Client: What is the target, and where does the binder sit on it?

Consultant: It is a HicB family antitoxin from a type II toxin-antitoxin system of Conchiformibius steedae, possibly just one domain. The site covers a helical surface and neighboring strands and loops, mixing acidic, polar and hydrophobic side chains.

Client: The target sequence is MDTELNIMMHHPADYTISIKREVIEGELVFVARVAELPDLEDYGSDYREAYELICETIELSQAAFIQQDNIFPMPQKYTQAKPQAAQLDYALT

The starting binder, a nanobody numbered sequentially along its chain, is QVQLVESGGGLVQAGGSLRLSCAASGSRRIIIEMGWYRQAPGKQRELVAAILLKTYINYADSVKGRFTLSRDNAKNTVYLQMNSLKPEDTAVYYCNVLQRDEYWGQGTQVTVSS

A model of the two together, with the target as the first chain:
Amino acid sequence: MDTELNIMMHHPADYTISIKREVIEGELVFVARVAELPDLEDYGSDYREAYELICETIELSQAAFIQQDNIFPMPQKYTQAKPQAAQLDYALT
Amino acid sequence: QVQLVESGGGLVQAGGSLRLSCAASGSRRIIIEMGWYRQAPGKQRELVAAILLKTYINYADSVKGRFTLSRDNAKNTVYLQMNSLKPEDTAVYYCNVLQRDEYWGQGTQVTVSS
Repeated sequence: MDTELNIMMHHPADYTISIKREVIEGELVFVARVAELPDLEDYGSDYREAYELICETIELSQAAFIQQDNIFPMPQKYTQAKPQAAQLDYALT
Repeated sequence: QVQLVESGGGLVQAGGSLRLSCAASGSRRIIIEMGWYRQAPGKQRELVAAILLKTYINYADSVKGRFTLSRDNAKNTVYLQMNSLKPEDTAVYYCNVLQRDEYWGQGTQVTVSS
């Protein structure tokens, strides 16, 4: 009877994150972007900070989507899985 | 630190329209959510409309079809177009911004007379 709640939160590291060193308006910045959600980006002073900030932003965005009953995009590596029962397939990945 | 500047409230006749705006400044980090809440006297603050990131918009059931939320990303500004206003829309409307922390505007009064 106690069915596990299927919460579709994913670790930030499961997302496809790119970090590029860029010069924006004369300032050197490290821009982190998420392939699964192109609107999501953040800026750091080095690669480590950019990664930390985008991971935090992914976590906060997931929480906000859940609070509003919206579906946050899943990592691309999981979108090709064949569902046997969709819930069971997500649990294996 | 994020600062919010709200404008657009006031007194309007039932069936009329108002447009609220809220501009966010002070940080270049991404804004995860921007929107509007409202609070009538003696009632809890309730969501009116919010945009998640740039495209995912949620509305309270009571305002669907009458209110439209939009965002000018270049100015980090959201607008709430309120049409077909009813006396029950009377409330203080608060801008809400979620980044790492949550920020609230000072509130703007909307009064709809019959």

How should I read your answers?

Consultant: All structures and effects on binding here are computed, with none measured in a laboratory. Each candidate is built on the best design so far and compared with it. Edited residues are the binder's, and their partners are the target's.

Client: Take Arg29→Asp + Ile32→Thr + Leu53→Met + Thr55→Ile. In CDR1, Arg29 forms salt bridges with Asp42 and Glu56 and hydrogen-bonds to Thr57, while Ile32 rests on Leu60 and Ser61. In CDR2, Leu53 meets Leu40 and Phe65, and Thr55 grazes Asp39.

Consultant: The modelled interface deteriorates sharply, and no reliable placement emerges. Putting an acid beside two target acids is a likely problem, though the edits cannot be judged separately.

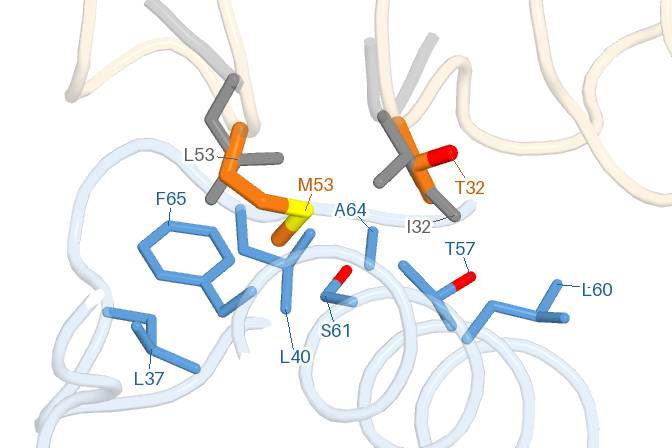
Leu53→Met and Ile32→Thr near target Leu40, Leu60, Ser61 and Phe65, with old side chains gray, new ones orange and target residues blue. Only one of the repeated predictions is pictured each time, with dashes for its possible hydrogen bonds; only those that persist from model to model count as bonds in the text.

Client: What about Glu33→Asp in CDR1? The glutamate hydrogen-bonds to Gln68.

Consultant: The calculation strongly disfavors it and leaves the binder's position uncertain. Aspartate may keep the cost of a charge at the interface while being too short to make the compensating bond.

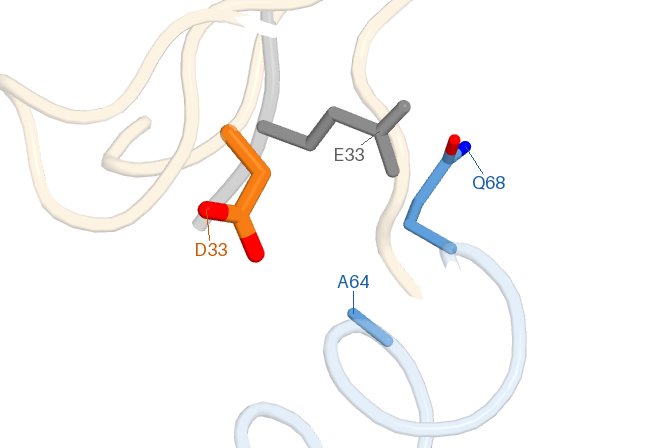
Glu33→Asp laid onto the earlier pose, with target Ala64 and Gln68.

Client: And Ile32→Met, replacing the side chain against Leu60 and Ser61?

Consultant: It is predicted to impair binding severely, with no dependable pose. Methionine is hydrophobic too, so this helical surface probably needs isoleucine's compact, branched shape.

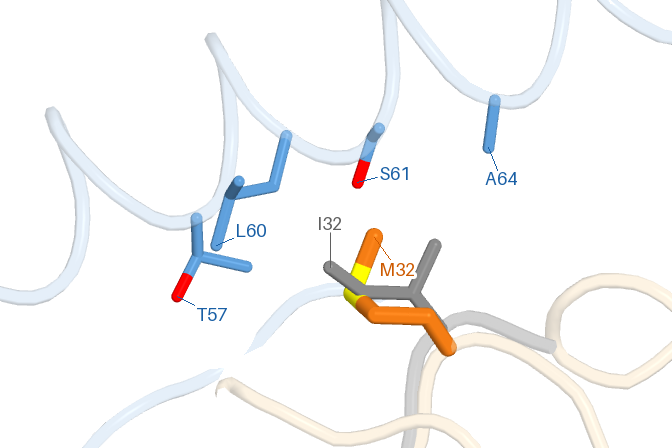
Ile32→Met beside target Thr57, Leu60, Ser61 and Ala64.

Client: In CDR3, Arg100 lies against Glu56 and forms a salt bridge with it. How does Arg100→Lys fare?

Consultant: It is predicted to be neutral and is not retained. Lysine preserves both interactions, as its similar charge and reach would suggest, and binder Tyr56 picks up Asn70.

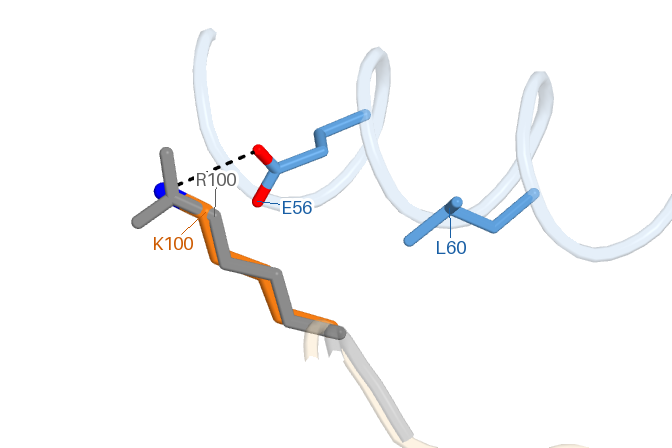
Arg100→Lys with target Glu56 and Leu60.

Client: Consider Arg28→Ile + Arg29→Asn + Thr55→Lys + Tyr56→Phe. Arg28 pairs with Glu27 and leans on Tyr43, Arg29 holds Asp42, Glu56 and Thr57, Thr55 brushes Asp39, and Tyr56 contacts Phe65.

Consultant: The combination is computed to be highly unfavorable. Ile28 has no steady partner and Asn29 only rests on Tyr43, while Lys55 and Phe56 keep the old contacts. Binder Arg100 reaches Asp42 and Thr57, but apparently cannot compensate for the lost CDR1 salt bridges.

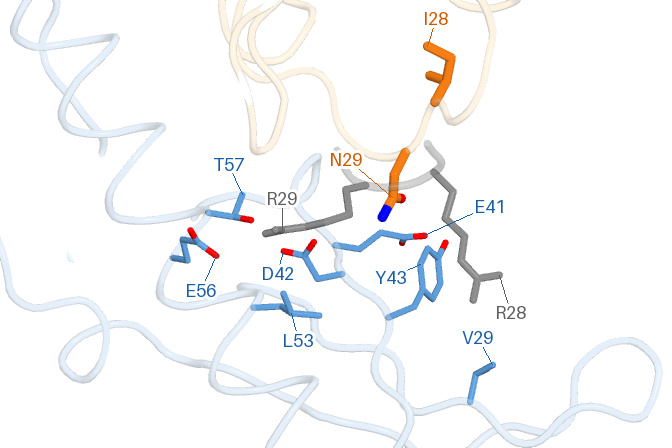
Arg29→Asn and Arg28→Ile near target Asp42, Tyr43, Glu56 and Thr57.

Client: What does Leu52→Arg do? This CDR2 leucine sits against Phe65, Gln68 and Asn70.

Consultant: The modelled interface deteriorates. Arginine touches Ala64, Phe65 and Gln68 and hydrogen-bonds to Asn70, but binder Glu33 and Asn58 lose their bonds to Gln68. The longer side chain may crowd its neighbors.

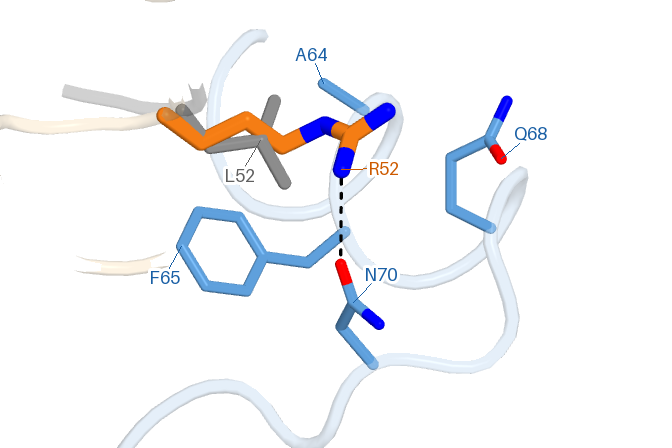
Leu52→Arg among target Ala64, Phe65, Gln68 and Asn70.

Client: And Arg100→Val, at the arginine paired with Glu56?

Consultant: Predicted binding is essentially unchanged, so the starting design stays. Valine still touches Glu56 without a salt bridge, suggesting that this charge pair contributes little.

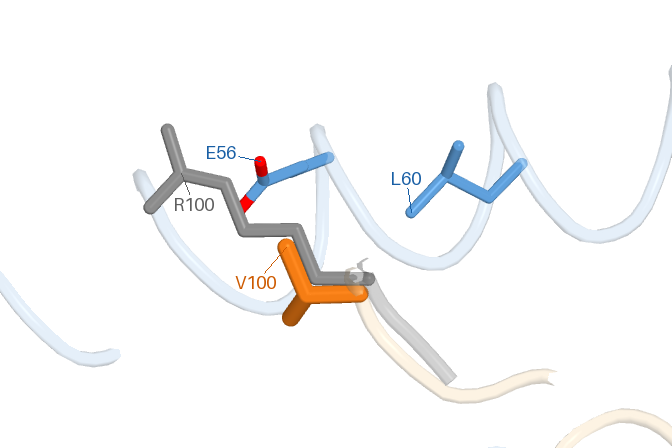
Arg100→Val with target Glu56 and Leu60.

Client: How about Ala50→Thr? That CDR2 alanine has no steady target contact.

Consultant: It is predicted to improve binding and gives the new best design so far. Threonine hydrogen-bonds to Gln68, although binder Leu52 slips off Gln68 and Asn70. The added hydroxyl probably supplies a partner that alanine cannot offer the target's amide.

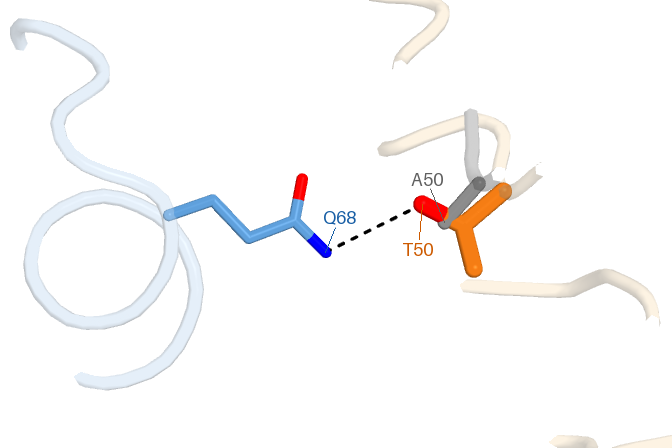
Ala50→Thr beside target Gln68.

Client: Now Ile30→Pro + Lys54→Asn + Tyr56→Thr + Arg100→Glu. Ile30, in CDR1, touches Leu40 and Thr57, Lys54 meets Asp39, and Tyr56 meets Phe65. Arg100 pairs with Glu56 and here also contacts Leu60.

Consultant: The calculation favors this set, and all four edits carry forward. Pro30 settles against Glu41, Asp42 and Thr57, and Thr56 against Asn70. Asn54 only skims Asp39, as Glu100 does Leu60. Proline may steady CDR1 in a suitable shape, but no edit can take individual credit.

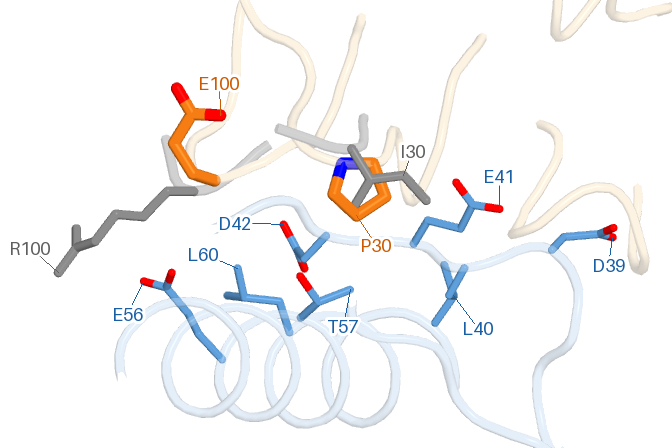
Ile30→Pro and Arg100→Glu near target Glu41, Asp42, Glu56, Thr57 and Leu60.

Client: What of Pro30→Ser + Thr50→Ala + Leu53→Ser + Glu100→Arg? Pro30 lies on Glu41, Asp42 and Thr57, and Leu53 on Leu40 and Phe65. Thr50 now only grazes Gln68, and Glu100 brushes Leu60.

Consultant: Together they are predicted to be strongly deleterious. Ser30 makes hydrogen bonds with Glu41 and Asp42, Ser53 bonds to Ser61 and keeps Phe65, and Arg100 recovers its salt bridge. Ala50 has no stable partner. The new polar contacts may be poor compensation for losing proline's rigidity and leucine's hydrophobic bulk.

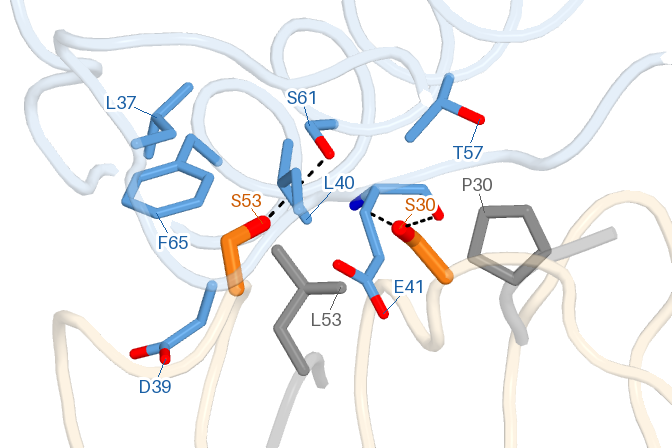
Pro30→Ser and Leu53→Ser near target Leu40, Glu41, Ser61 and Phe65.

Client: And Arg29→Ser alone? Besides bridging Asp42 and Glu56, the arginine hydrogen-bonds to Thr57 and to the backbone of the target's Leu53, which it also lies against.

Consultant: This is computed to be very unfavorable, and the model cannot settle on a pose. Serine lacks both the charge and the length to link the target's strand and helix, which likely explains the result.

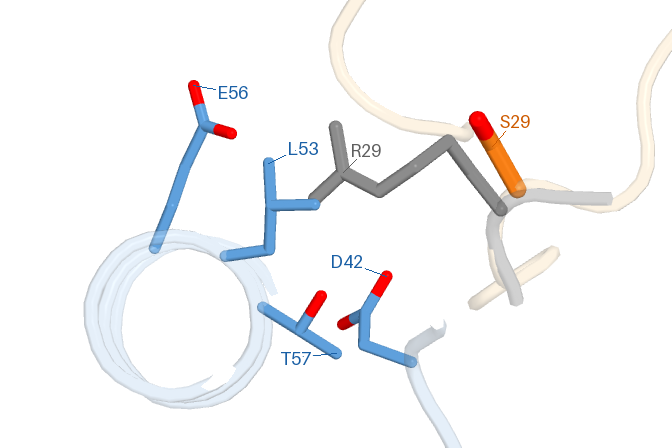
Arg29→Ser laid onto the earlier pose, with target Asp42, Leu53, Glu56 and Thr57.

Client: What happens with Arg29→Tyr, in that same spot between Asp42 and Glu56?

Consultant: The calculation heavily disfavors it, again without a trustworthy placement. Tyrosine offers bulk and a hydroxyl but no positive charge, so size alone seems insufficient.

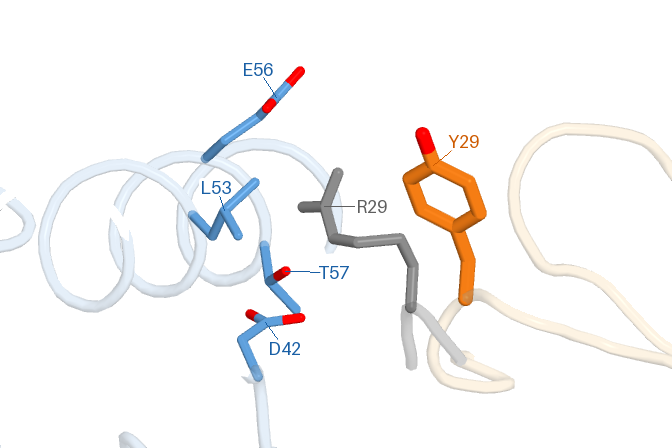
Arg29→Tyr with target Asp42, Leu53, Glu56 and Thr57.

Client: How does Leu53→Lys fare, where the binder meets Leu40 and Phe65?

Consultant: It is predicted to impair binding greatly, and the arrangement becomes uncertain. Burying a charge against these hydrophobic residues is probably costly.

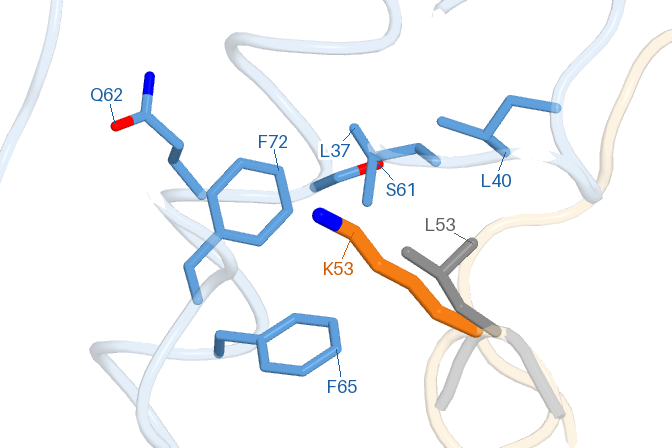
Leu53→Lys laid onto the earlier pose, near target Leu37, Leu40, Phe65 and Phe72.

Client: Take Arg29→Phe + Glu33→Tyr + Thr50→Ala + Leu52→Ile. Arg29 bridges Asp42 and Glu56, Glu33 bonds to Gln68, Thr50 brushes Gln68, and Leu52 now contacts Ala64, Phe65 and Gln68.

Consultant: The modelled interface deteriorates drastically, leaving no credible pose. Losing Arg29 could suffice, given its single replacements, so this says little about the other edits.

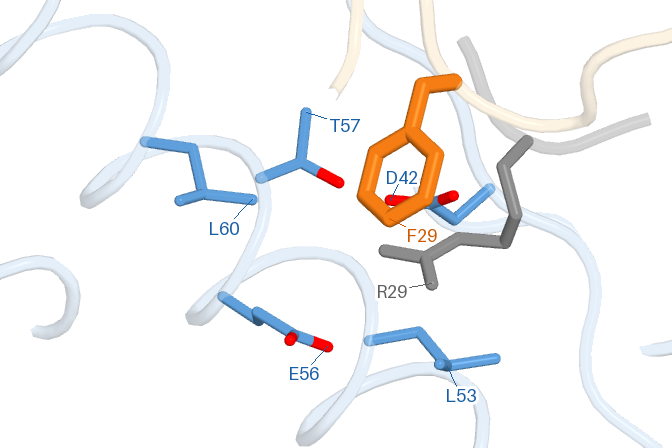
Arg29→Phe near target Asp42, Leu53, Glu56, Thr57 and Leu60.

Client: And Glu33→Thr, at the glutamate bonded to Gln68?

Consultant: It is predicted to be beneficial and joins the best design so far. Thr33 merely skims Ala64, but binder Thr50 regains its hydrogen bond to Gln68, Pro30 adds Leu40, and Ile32 adds Thr57. Binder Leu52 loses Ala64, and Thr56 loses Asn70. A small neutral residue may let its neighbors seat better without the charge that aspartate retains, though that edit was made in an earlier design.

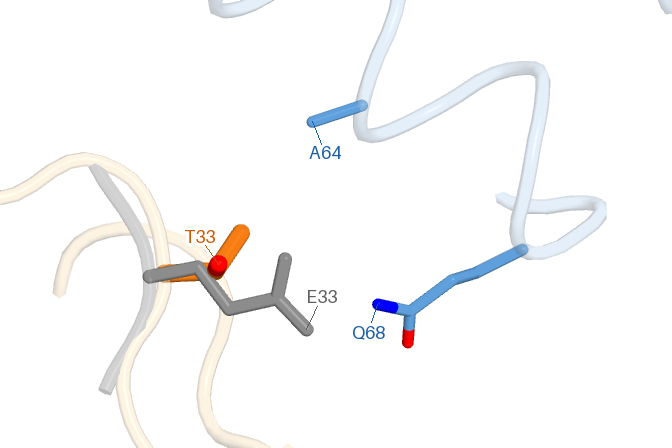
Glu33→Thr beside target Ala64 and Gln68.

Client: What about Ile32→Gln? The isoleucine now covers Thr57, Leu60 and Ser61.

Consultant: It is computed to be deeply unfavorable. Glutamine leaves the helix and hydrogen-bonds to the backbone of Asp39, while binder Arg28 loses its contact with Tyr43 and Pro30 with Leu40. As with methionine, a longer, flexible side chain seems a poor fit.

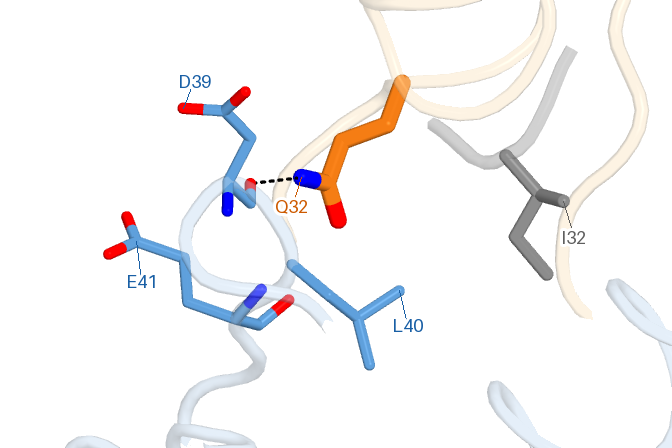
Ile32→Gln with target Asp39, Leu40 and Glu41, the old binder laid onto the new pose.

Client: And Thr55→Arg? Here the threonine only brushes Phe65.

Consultant: The calculation disfavors it, so threonine stays. Arginine grazes Asp39 without forming a salt bridge. Binder Asn54 gains Phe65 and Asn70, but Asn58 loses its bond to Gln68, Pro30 loses Glu41, and Ile32 loses Thr57. These scattered shifts give no clear cause.

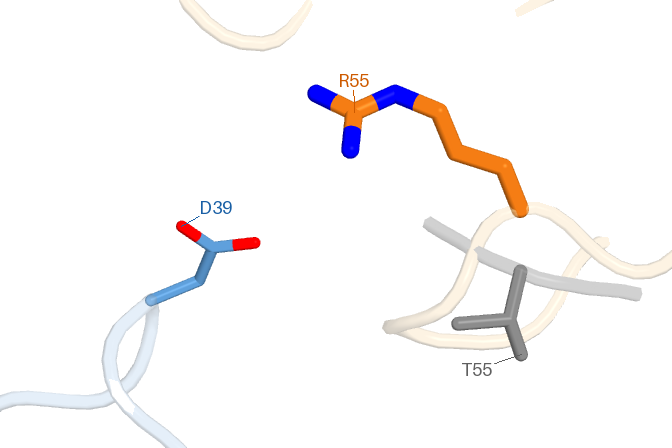
Thr55→Arg with target Asp39, the old binder laid onto the new pose.

Client: Which design comes out best overall?

Consultant: The one carrying Ile30→Pro + Glu33→Thr + Ala50→Thr + Lys54→Asn + Tyr56→Thr + Arg100→Glu. Its predicted binding is far better than the starting design's, and its interface is modelled with confidence. Its sequence is QVQLVESGGGLVQAGGSLRLSCAASGSRRPIITMGWYRQAPGKQRELVATILLNTTINYADSVKGRFTLSRDNAKNTVYLQMNSLKPEDTAVYYCNVLQEDEYWGQGTQVTVSS

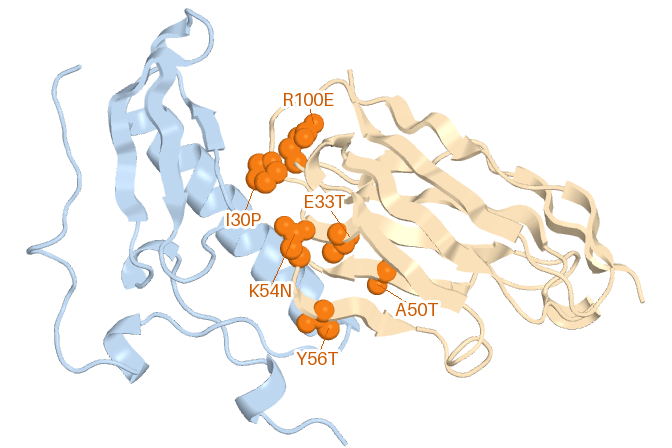
The whole final complex, with the target pale blue, the binder pale orange and side chains that differ from the start as orange spheres.

Client: So what does this target want from a binder?

Consultant: The predictions favor a long, positively charged side chain at binder position 29, where arginine joins target Asp42, Glu56 and Thr57. Beside it, binder Arg28 pairs with Glu27 and Pro30 fits against Leu40, Glu41, Asp42 and Thr57, though neither is varied alone. They also favor branched hydrophobic side chains: isoleucine at 32 against the helix around Leu60, and leucines at 52 and 53 around Phe65. Near target Gln68 and Asn70, small neutral polar residues suit best, with binder Thr50 and Asn58 supplying hydrogen bonds and Thr33 apparently leaving room. Position 100 seems not to need its charge pair.

The predictions argue against replacing Arg29, putting long flexible side chains at 32, using aspartate at 33, or introducing positive charge at 52, 53 or 55. A new hydrogen bond is not reliably favorable when it comes at the expense of existing packing or neighboring bonds.